# Substitutions in a minibinder against a DJ-1/PfpI family protein

The target is a DJ-1/PfpI family protein from Bacteroidales.

Target sequence: MKAYILLAEGFETIEALTPLDILRRCGVDTRTVSISDSLDVVSSHGLIVKADHLLSDDITDGDMVILPGGFPGYVNLGESQQVLDLVRSYDDAGKYVAAICGAPTVLRAAGVGIGKKITCHSSVSDEMAGEYICTCGDVERDGNFITGKGAGLSLPFALSLAEVLSPIETVQKVRQGLQIA

Starting binder sequence: DELTRRLSDAQRFYIAAQRELRARRAAGRSSSSSSGPSASSGSWADLEANVGNYSDADLERLMREAIEFFKVI

This is the structural model for those sequences.
């Protein structure tokens, strides 16, 4: 199984790095993709990360695309036509699309998952409510869409991604190693 | 609530300002003077409504203020 995490300038550090860590612990081939013309991406709190790929690389070979939030990270994702096209490509292929915090607005911008149950950050819930069923839960899964509420829910969100991409016994071992019940 | 509304308004301003600066760049335009209300006296909604009236430097500064506002909240 292979997953790509898209990194825009201003990405939320916890929301991006928690899925990266958890999925790699599960043995998922998890890679970071800069959506700009540089491999160096600055988080919303000043961490500089060197991504594994640029968006210009062919990253359609994955099983999941992951959209972290962060302000203005999620805005920059939604303003990128290449990101919107990639998200549509994964949805058209029945592959997993995951988004957390403000990044569910990227699903709306791409026009995917209309009518699905989702969660998102409260600051964007009114924007989503006209076209999606917003549950306000911590994490939601509806078909190939997995959404998380925000940075404080990054661990449950990442574990939900792992449950889709890994055997349950692998996820259970990772939970023990993380010291969670 | 009021905090959620203020967060939404700051996000909307940021998007409008970013699009305005991109449009100026694509057209080969820039602006060195501002004719809209100052950030200290206006709401995020007022800033969004006047986005075309601000200099490039003021828009960039206001966009950084929106980011800082979002970090605190």
């Amino acid at each position: 199984m292979k997953a790509y995490i898209l990194l825009a300038e201003g990405f939320e550090t916890i929301e991006a790095l928690t899925p990266l860590d958890i999925l790699r612990r599960c043995g998922v081939d998890t890679r970071t993709v800069s959506i700009s013309d540089s491999l160096d991406v600055v988080s919303s709190h000043g961490l500089i990360v060197k991504a594994d790929h640029l968006l210009s690389d062919d990253i359609t070979d994955g099983d999941m695309v992951i959209l972290p939030g962060g302000f203005p990270g999620y805005v920059n994702l939604g303003e990128s036509q290449q990101v919107l096209d990639l998200v549509r490509s994964y949805d058209d292929a029945g592959k997993y699309v995951a988004a957390i915090c403000g990044a569910p607005t990227v699903l709306r911008a791409a026009g995917v998952g209309i009518g699905k149950k989702i969660t998102c950050h409260s600051s964007v819930s009114d924007e989503m409510a006209g076209e999606y069923i917003c549950t306000c839960g911590d994490v939601e899964r509806d078909g190939n869409f997995i959404t998380g509420k925000g940075a404080g829910l990054s661990l449950p969100f990442a574990l939900s991604l792992a449950e889709v991409l890994s055997p349950i016994e692998t996820v259970q071992k990772v939970r023990q190693g993380l010291q969670i019940a | 609530d009021e905090l959620t509304r203020r967060l939404s308004d700051a996000q909307r301003f940021y998007i409008a300002a970013q699009r305005e600066l991109r449009a100026r760049r694509a057209a080969g335009r820039s602006s060195s003077s501002s004719s809209g209300p100052s950030a200290s006296s206006g709401s995020w909604a007022d800033l969004e409504a006047n986005v075309g009236n601000y200099s490039d430097a003021d828009l960039e500064r206001l966009m950084r203020e929106a980011i800082e506002f979002f970090k605190v909240i």

Every structure and outcome described here is computed, and none rests on a binding measurement.

## Helices 1 and 3 and the adjoining loop

Think of the first variant, R19K/A66F/K71L, as a large predicted downgrade to binding. In the starting design, which is the incumbent, binder R19 on helix 1 forms a salt bridge with target E79. A66 on helix 3 grazes target F71, and the binder's K71, in a loop, lies at the edge of target S44 and H45. The variant has no reliable docked arrangement, so its contacts cannot be read. Lysine preserves the charge at 19, while the other substitutions add bulk at 66 and remove a charge at 71, but their effects cannot be separated.

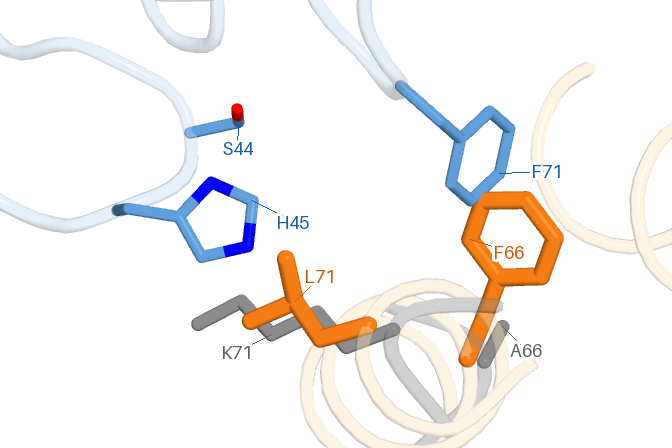
K71L and A66F near target S44, H45 and F71, with the variant laid onto the earlier design's pose; in close-ups, old side chains are gray, new ones orange and target residues blue. Dashes in these pictures mark polar contacts in a single prediction; some don't hold up in repeat predictions, and the text doesn't count them.

The computed verdict on T4K/Q11H/Q18N is reduced binding. All these positions lie on helix 1. In the incumbent, T4 rests on target S122, Q11 packs against target F71 and Y74 while hydrogen bonding to Y74 and S123, and Q18 hydrogen bonds to target N76. The variant cannot be placed on the target with confidence. Histidine and asparagine may be unable to reproduce the reach of glutamine, although the lysine could also be responsible.

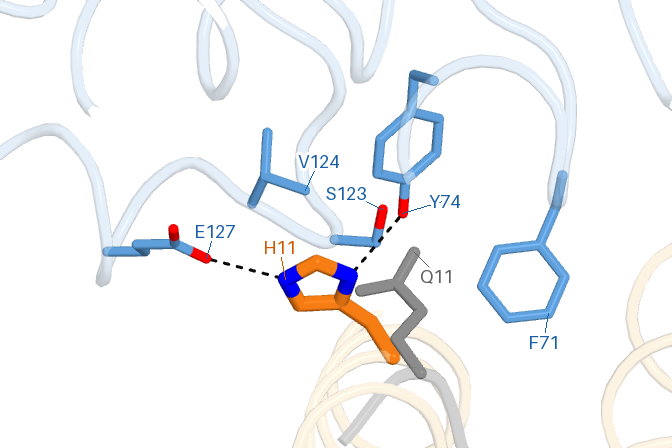
Q11H with target F71, Y74, S123, V124 and E127.

Predicted binding with A66F alone worsens. The light touch of alanine on target F71 gives way to a complex whose geometry is uncertain. An aromatic neighbour might seem to suit F71, but the result suggests that this site has little room for a ring. The substitution probably accounts for part of the first variant's larger decline.

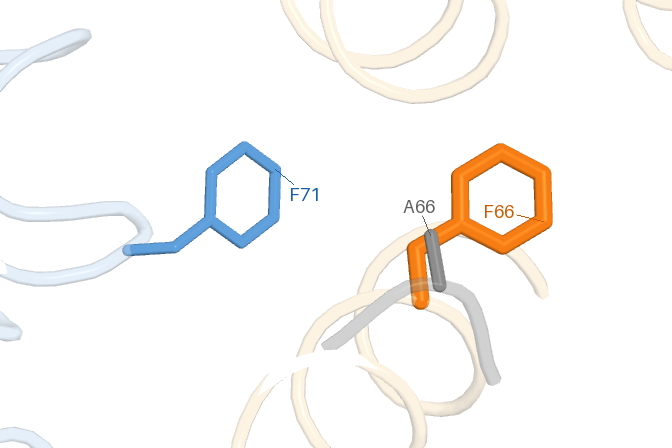
A66F beside target F71.

Y14V/I15S/R22L is predicted to make the binder engage the target far less well. On helix 1 of the incumbent, Y14 lies against target F71, P72 and V75, I15 also covers V75, and R22 pairs with target E79. No dependable binding mode emerges for the variant. It gives up nonpolar surface and a salt bridge together, and either loss could matter. The starting design remains the incumbent.

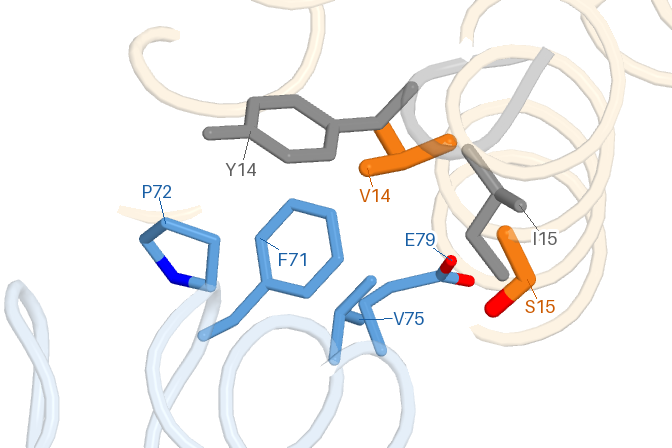
Y14V and I15S with target F71, P72, V75 and E79.

## Around target S123, F71 and E79

With L7V in place, predicted binding stays level. Leucine at this helix 1 position packs against target S123, whereas the shorter valine hardly reaches it. Close packing between this side chain and the small polar serine therefore appears to contribute little. The substitution is not retained.

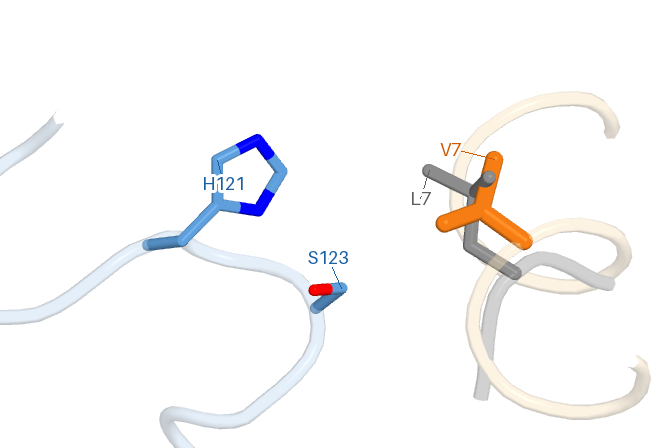
L7V near target H121 and S123.

F70N amounts to a large upgrade in predicted binding. Phenylalanine at this helix 3 position packs against target F71, and asparagine does too, while binder T4 gains packing on target S123 some distance along the interface. A smaller, polar side chain may let the helices settle more favorably against the target, but the contacts alone do not explain the size of the gain. The F70N variant becomes the incumbent.

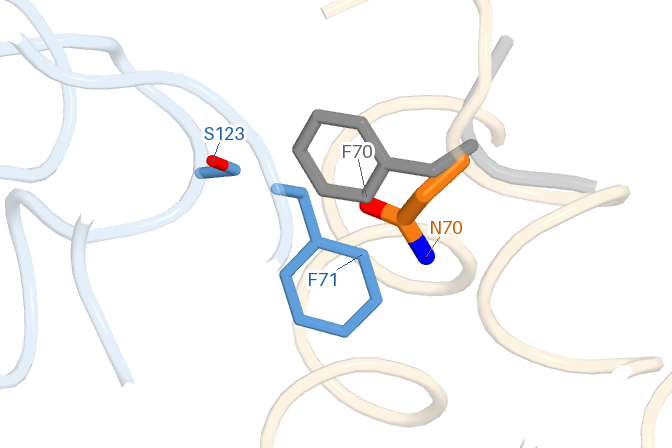
F70N with target F71 and S123.

For A66R, the computed verdict is sharply reduced binding. Alanine only skims target F71, and with arginine the binder no longer adopts a well-defined position on the target. Arginine is chemically very different from phenylalanine, yet both are unfavorable here. Their shared bulk is a plausible cause, perhaps compounded by a charge next to a nonpolar surface.

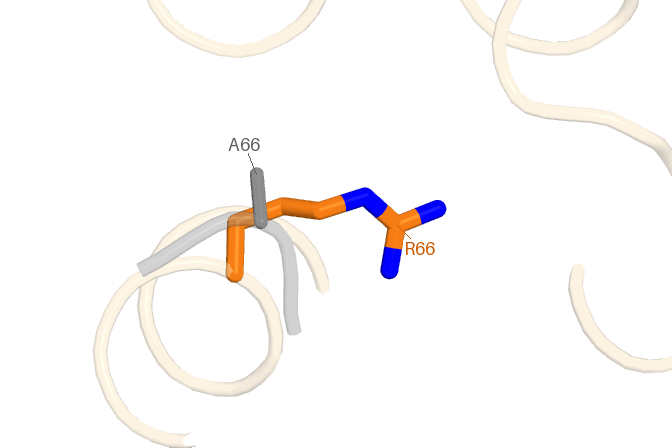
A66R, with no target residue close enough to be drawn.

Binding with R19V is predicted to hold. The incumbent's arginine packs against target E79 and forms a salt bridge with it, while valine makes no lasting contact with the target. The hydrogen bond from binder Q18 to target N76 also disappears. Both interactions thus seem dispensable in this background, possibly because water competes well for such polar groups. The incumbent keeps R19.

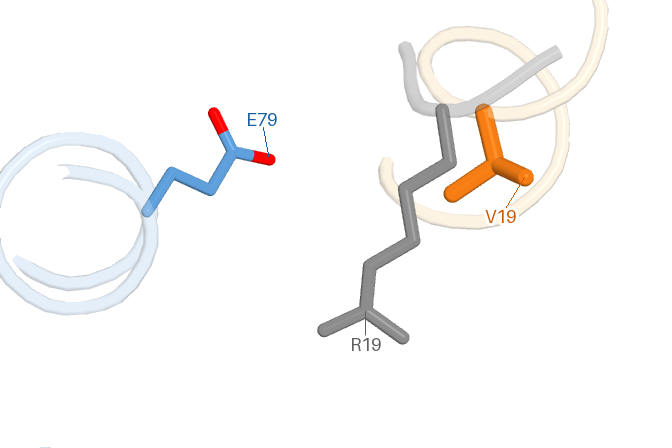
R19V beside target E79.

K71R is expected to leave the binder engaging the target no differently. Lysine and arginine at this loop position both make only glancing contact with target H45. The exchange preserves a long, positively charged side chain at the margin of the interface, which fits the neutral result, and it is not adopted.

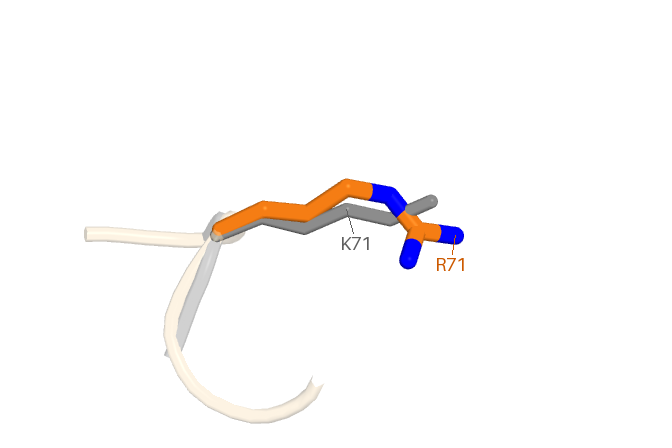
K71R, with no target residue near enough to appear.

With A66L in place, modelled binding falls. Leucine touches target F71 as lightly as alanine does, so its extra carbons add no useful packing. Meanwhile, binder I67 loses its packing on F71 and binder S8 its packing on target S123. These losses suggest that a larger residue at 66 shifts the binder on the target, in line with the phenylalanine and arginine variants. A66 stays.

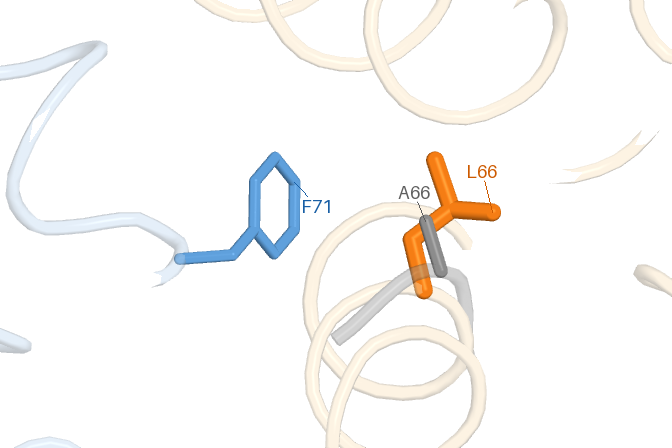
A66L beside target F71.

## Along helix 1, with position 60 of helix 3

Think of Q18M as an upgrade to predicted binding. Glutamine hydrogen bonds to target N76, whereas methionine packs against target V75 and E79. Methionine is similarly long and flexible but nonpolar, so it can plausibly extend the hydrophobic cover that binder Y14 and I15 give to V75. The R19V variant has already suggested that the N76 hydrogen bond can be spared. Q18M joins F70N in the incumbent.

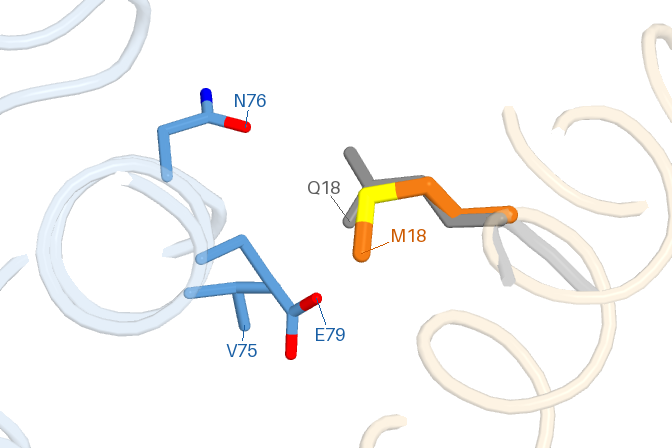
Q18M with target V75, N76 and E79.

The computed verdict on S8A/A10S/E60R is improved binding. On helix 1, A8 keeps the packing that serine makes on target S123 but cannot form its hydrogen bond to that residue's backbone. S10 lacks the faint contact of alanine with target F71. Position 60, on helix 3, has no persistent target contact as either glutamate or arginine, and binder T4 loses its packing on S123.

These contact changes do not explain the gain. Alanine's preference for helices or the charge reversal at 60 might contribute, but no substitution is tested alone. All three are carried into the incumbent.

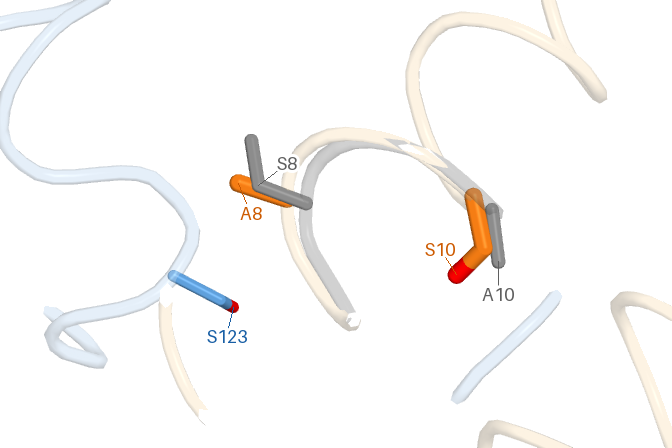
S8A and A10S near target S123.

## The target's F71–P72 loop and the E79 edge

Predicted binding with N70T worsens. Threonine packs on target F71 just as asparagine does, but the contact between I73, in the binder's terminal loop, and target H121 is lost. A small polar residue is evidently not sufficient at 70. Threonine branches close to the backbone, which may alter the end of helix 3 and displace the residues that follow.

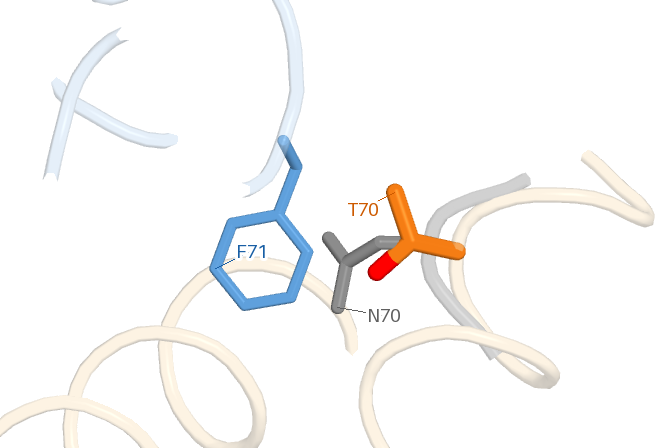
N70T beside target F71.

Y14V on its own is predicted to make the binder hold the target less well. Tyrosine spans target F71, P72 and V75, whereas valine reaches only F71. The broad ring appears to suit this nonpolar patch in a way that a short branched side chain cannot. This supports a role for Y14V in the earlier Y14V/I15S/R22L result, without clearing the other substitutions. Y14 is kept.

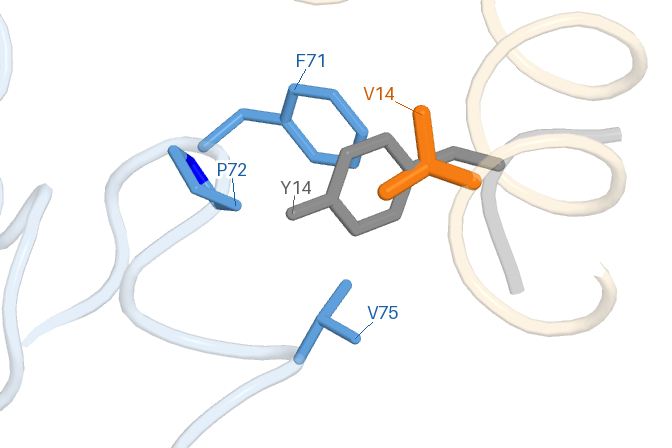
Y14V with target F71, P72 and V75.

With R19Y in place, computed binding stays level. Tyrosine replaces the salt bridge to target E79 with a hydrogen bond and packing on the same residue. Elsewhere, binder K71 gains packing on target H45, and binder Y14 loses its contact with V75. Since valine is also neutral here, position 19 appears tolerant of quite different side chains. The incumbent is unchanged.

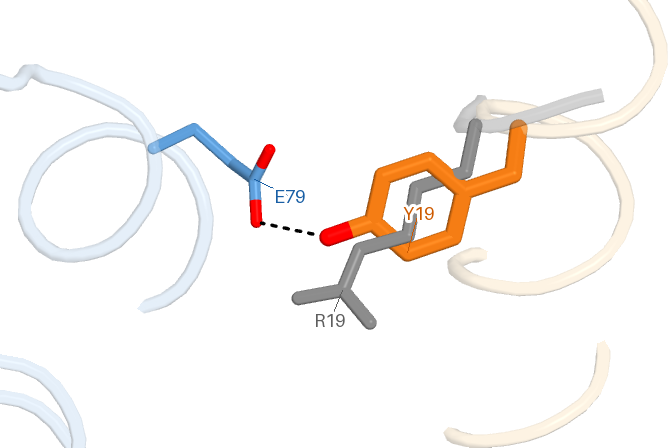
R19Y beside target E79.

N70W represents a downgrade to predicted binding. Tryptophan maintains the packing on target F71 and also reaches target H121, but binder I73 loses its own contact with H121. The large ring may take the place of I73 without making up for it. Asparagine thus outperforms both aromatic residues and threonine at 70, suggesting that its particular shape and polarity matter more than contact area. N70 is retained.

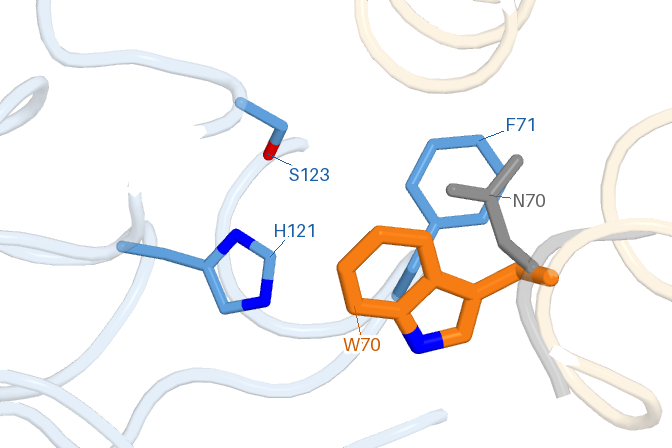
N70W with target F71, H121 and S123.

For I67V, the modelled verdict is unchanged binding. Isoleucine and valine at this helix 3 position both pack against target F71 and P72. The additional carbon of isoleucine seems unnecessary as long as a branched nonpolar side chain meets the ring and the proline. The incumbent keeps I67.

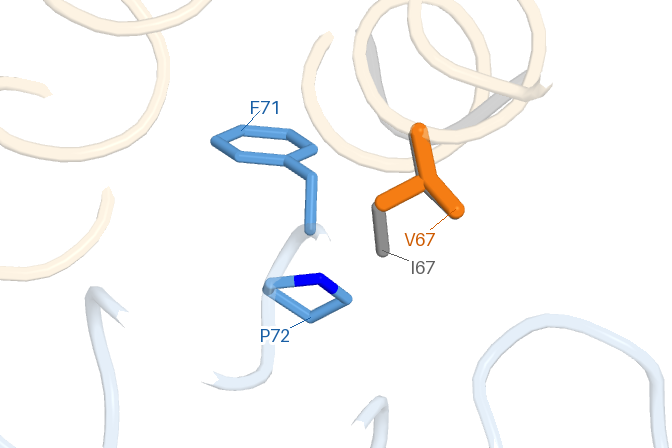
I67V with target F71 and P72.

Binding with R19M/R22I/A66V is predicted to worsen greatly. The variant removes the arginines that pair with target E79 and enlarges the alanine beside target F71, and its placement on the target is too uncertain to assign contacts. Given the tolerance seen at 19, the substitutions at 22 and 66 are the likelier causes. Loss of all the pairing with E79 could also matter, and these possibilities are not resolved. The variant is not carried forward.

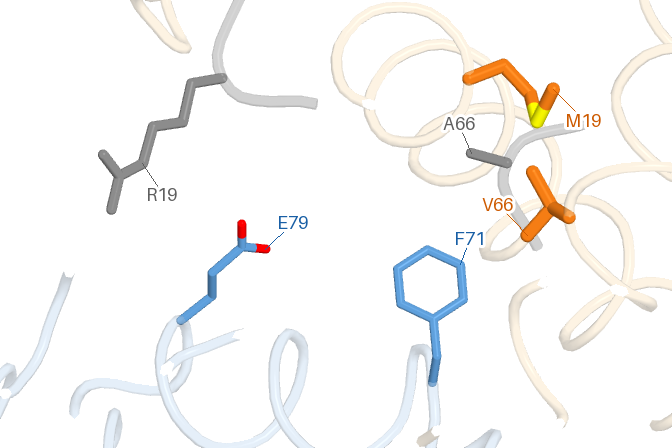
A66V and R19M with target F71 and E79.

## The assembled interface

The best design overall carries S8A/A10S/Q18M/E60R/F70N. It is predicted to bind far better than the starting design, and its interface is modelled with confidence.

Final binder sequence: DELTRRLADSQRFYIAAMRELRARRAAGRSSSSSSGPSASSGSWADLEANVGNYSDADLRRLMREAIEFNKVI

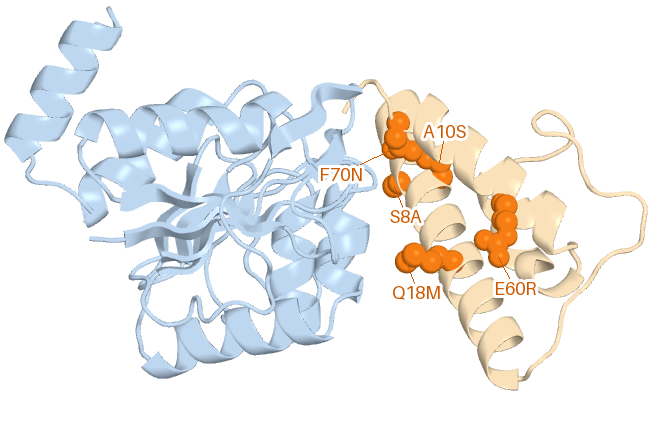
The whole final complex, with the target pale blue, the binder pale orange and the side chains that differ from the start shown as orange spheres.

The predictions favor a binder that covers the nonpolar patch formed by target F71, P72 and V75. A broad side chain such as tyrosine suits binder position 14, and either isoleucine or valine serves at 67. Methionine at 18, joining I15 on V75, is preferred to a glutamine that hydrogen bonds to N76. Beside F71, the favored residues are alanine at 66 and asparagine at 70, with binder I73 left free to rest on target H121.

Polar contacts flank this patch in the final model. Binder Q11 hydrogen bonds to target Y74 and S123, T4 hydrogen bonds to target S122, and R19 and R22 form salt bridges with target E79. Substitutions at 4, 11, 15 and 22 occur only in combinations, all predicted to weaken binding, so keeping these residues is prudent although their individual importance is unknown. Position 19 is permissive, and 7 and 71 accept conservative changes.

The predictions argue against enlarging position 66, placing an aromatic residue or threonine at 70, and shrinking 14 to valine. Around target F71, they favor a broad ring at 14 and compact side chains at 66 and 70.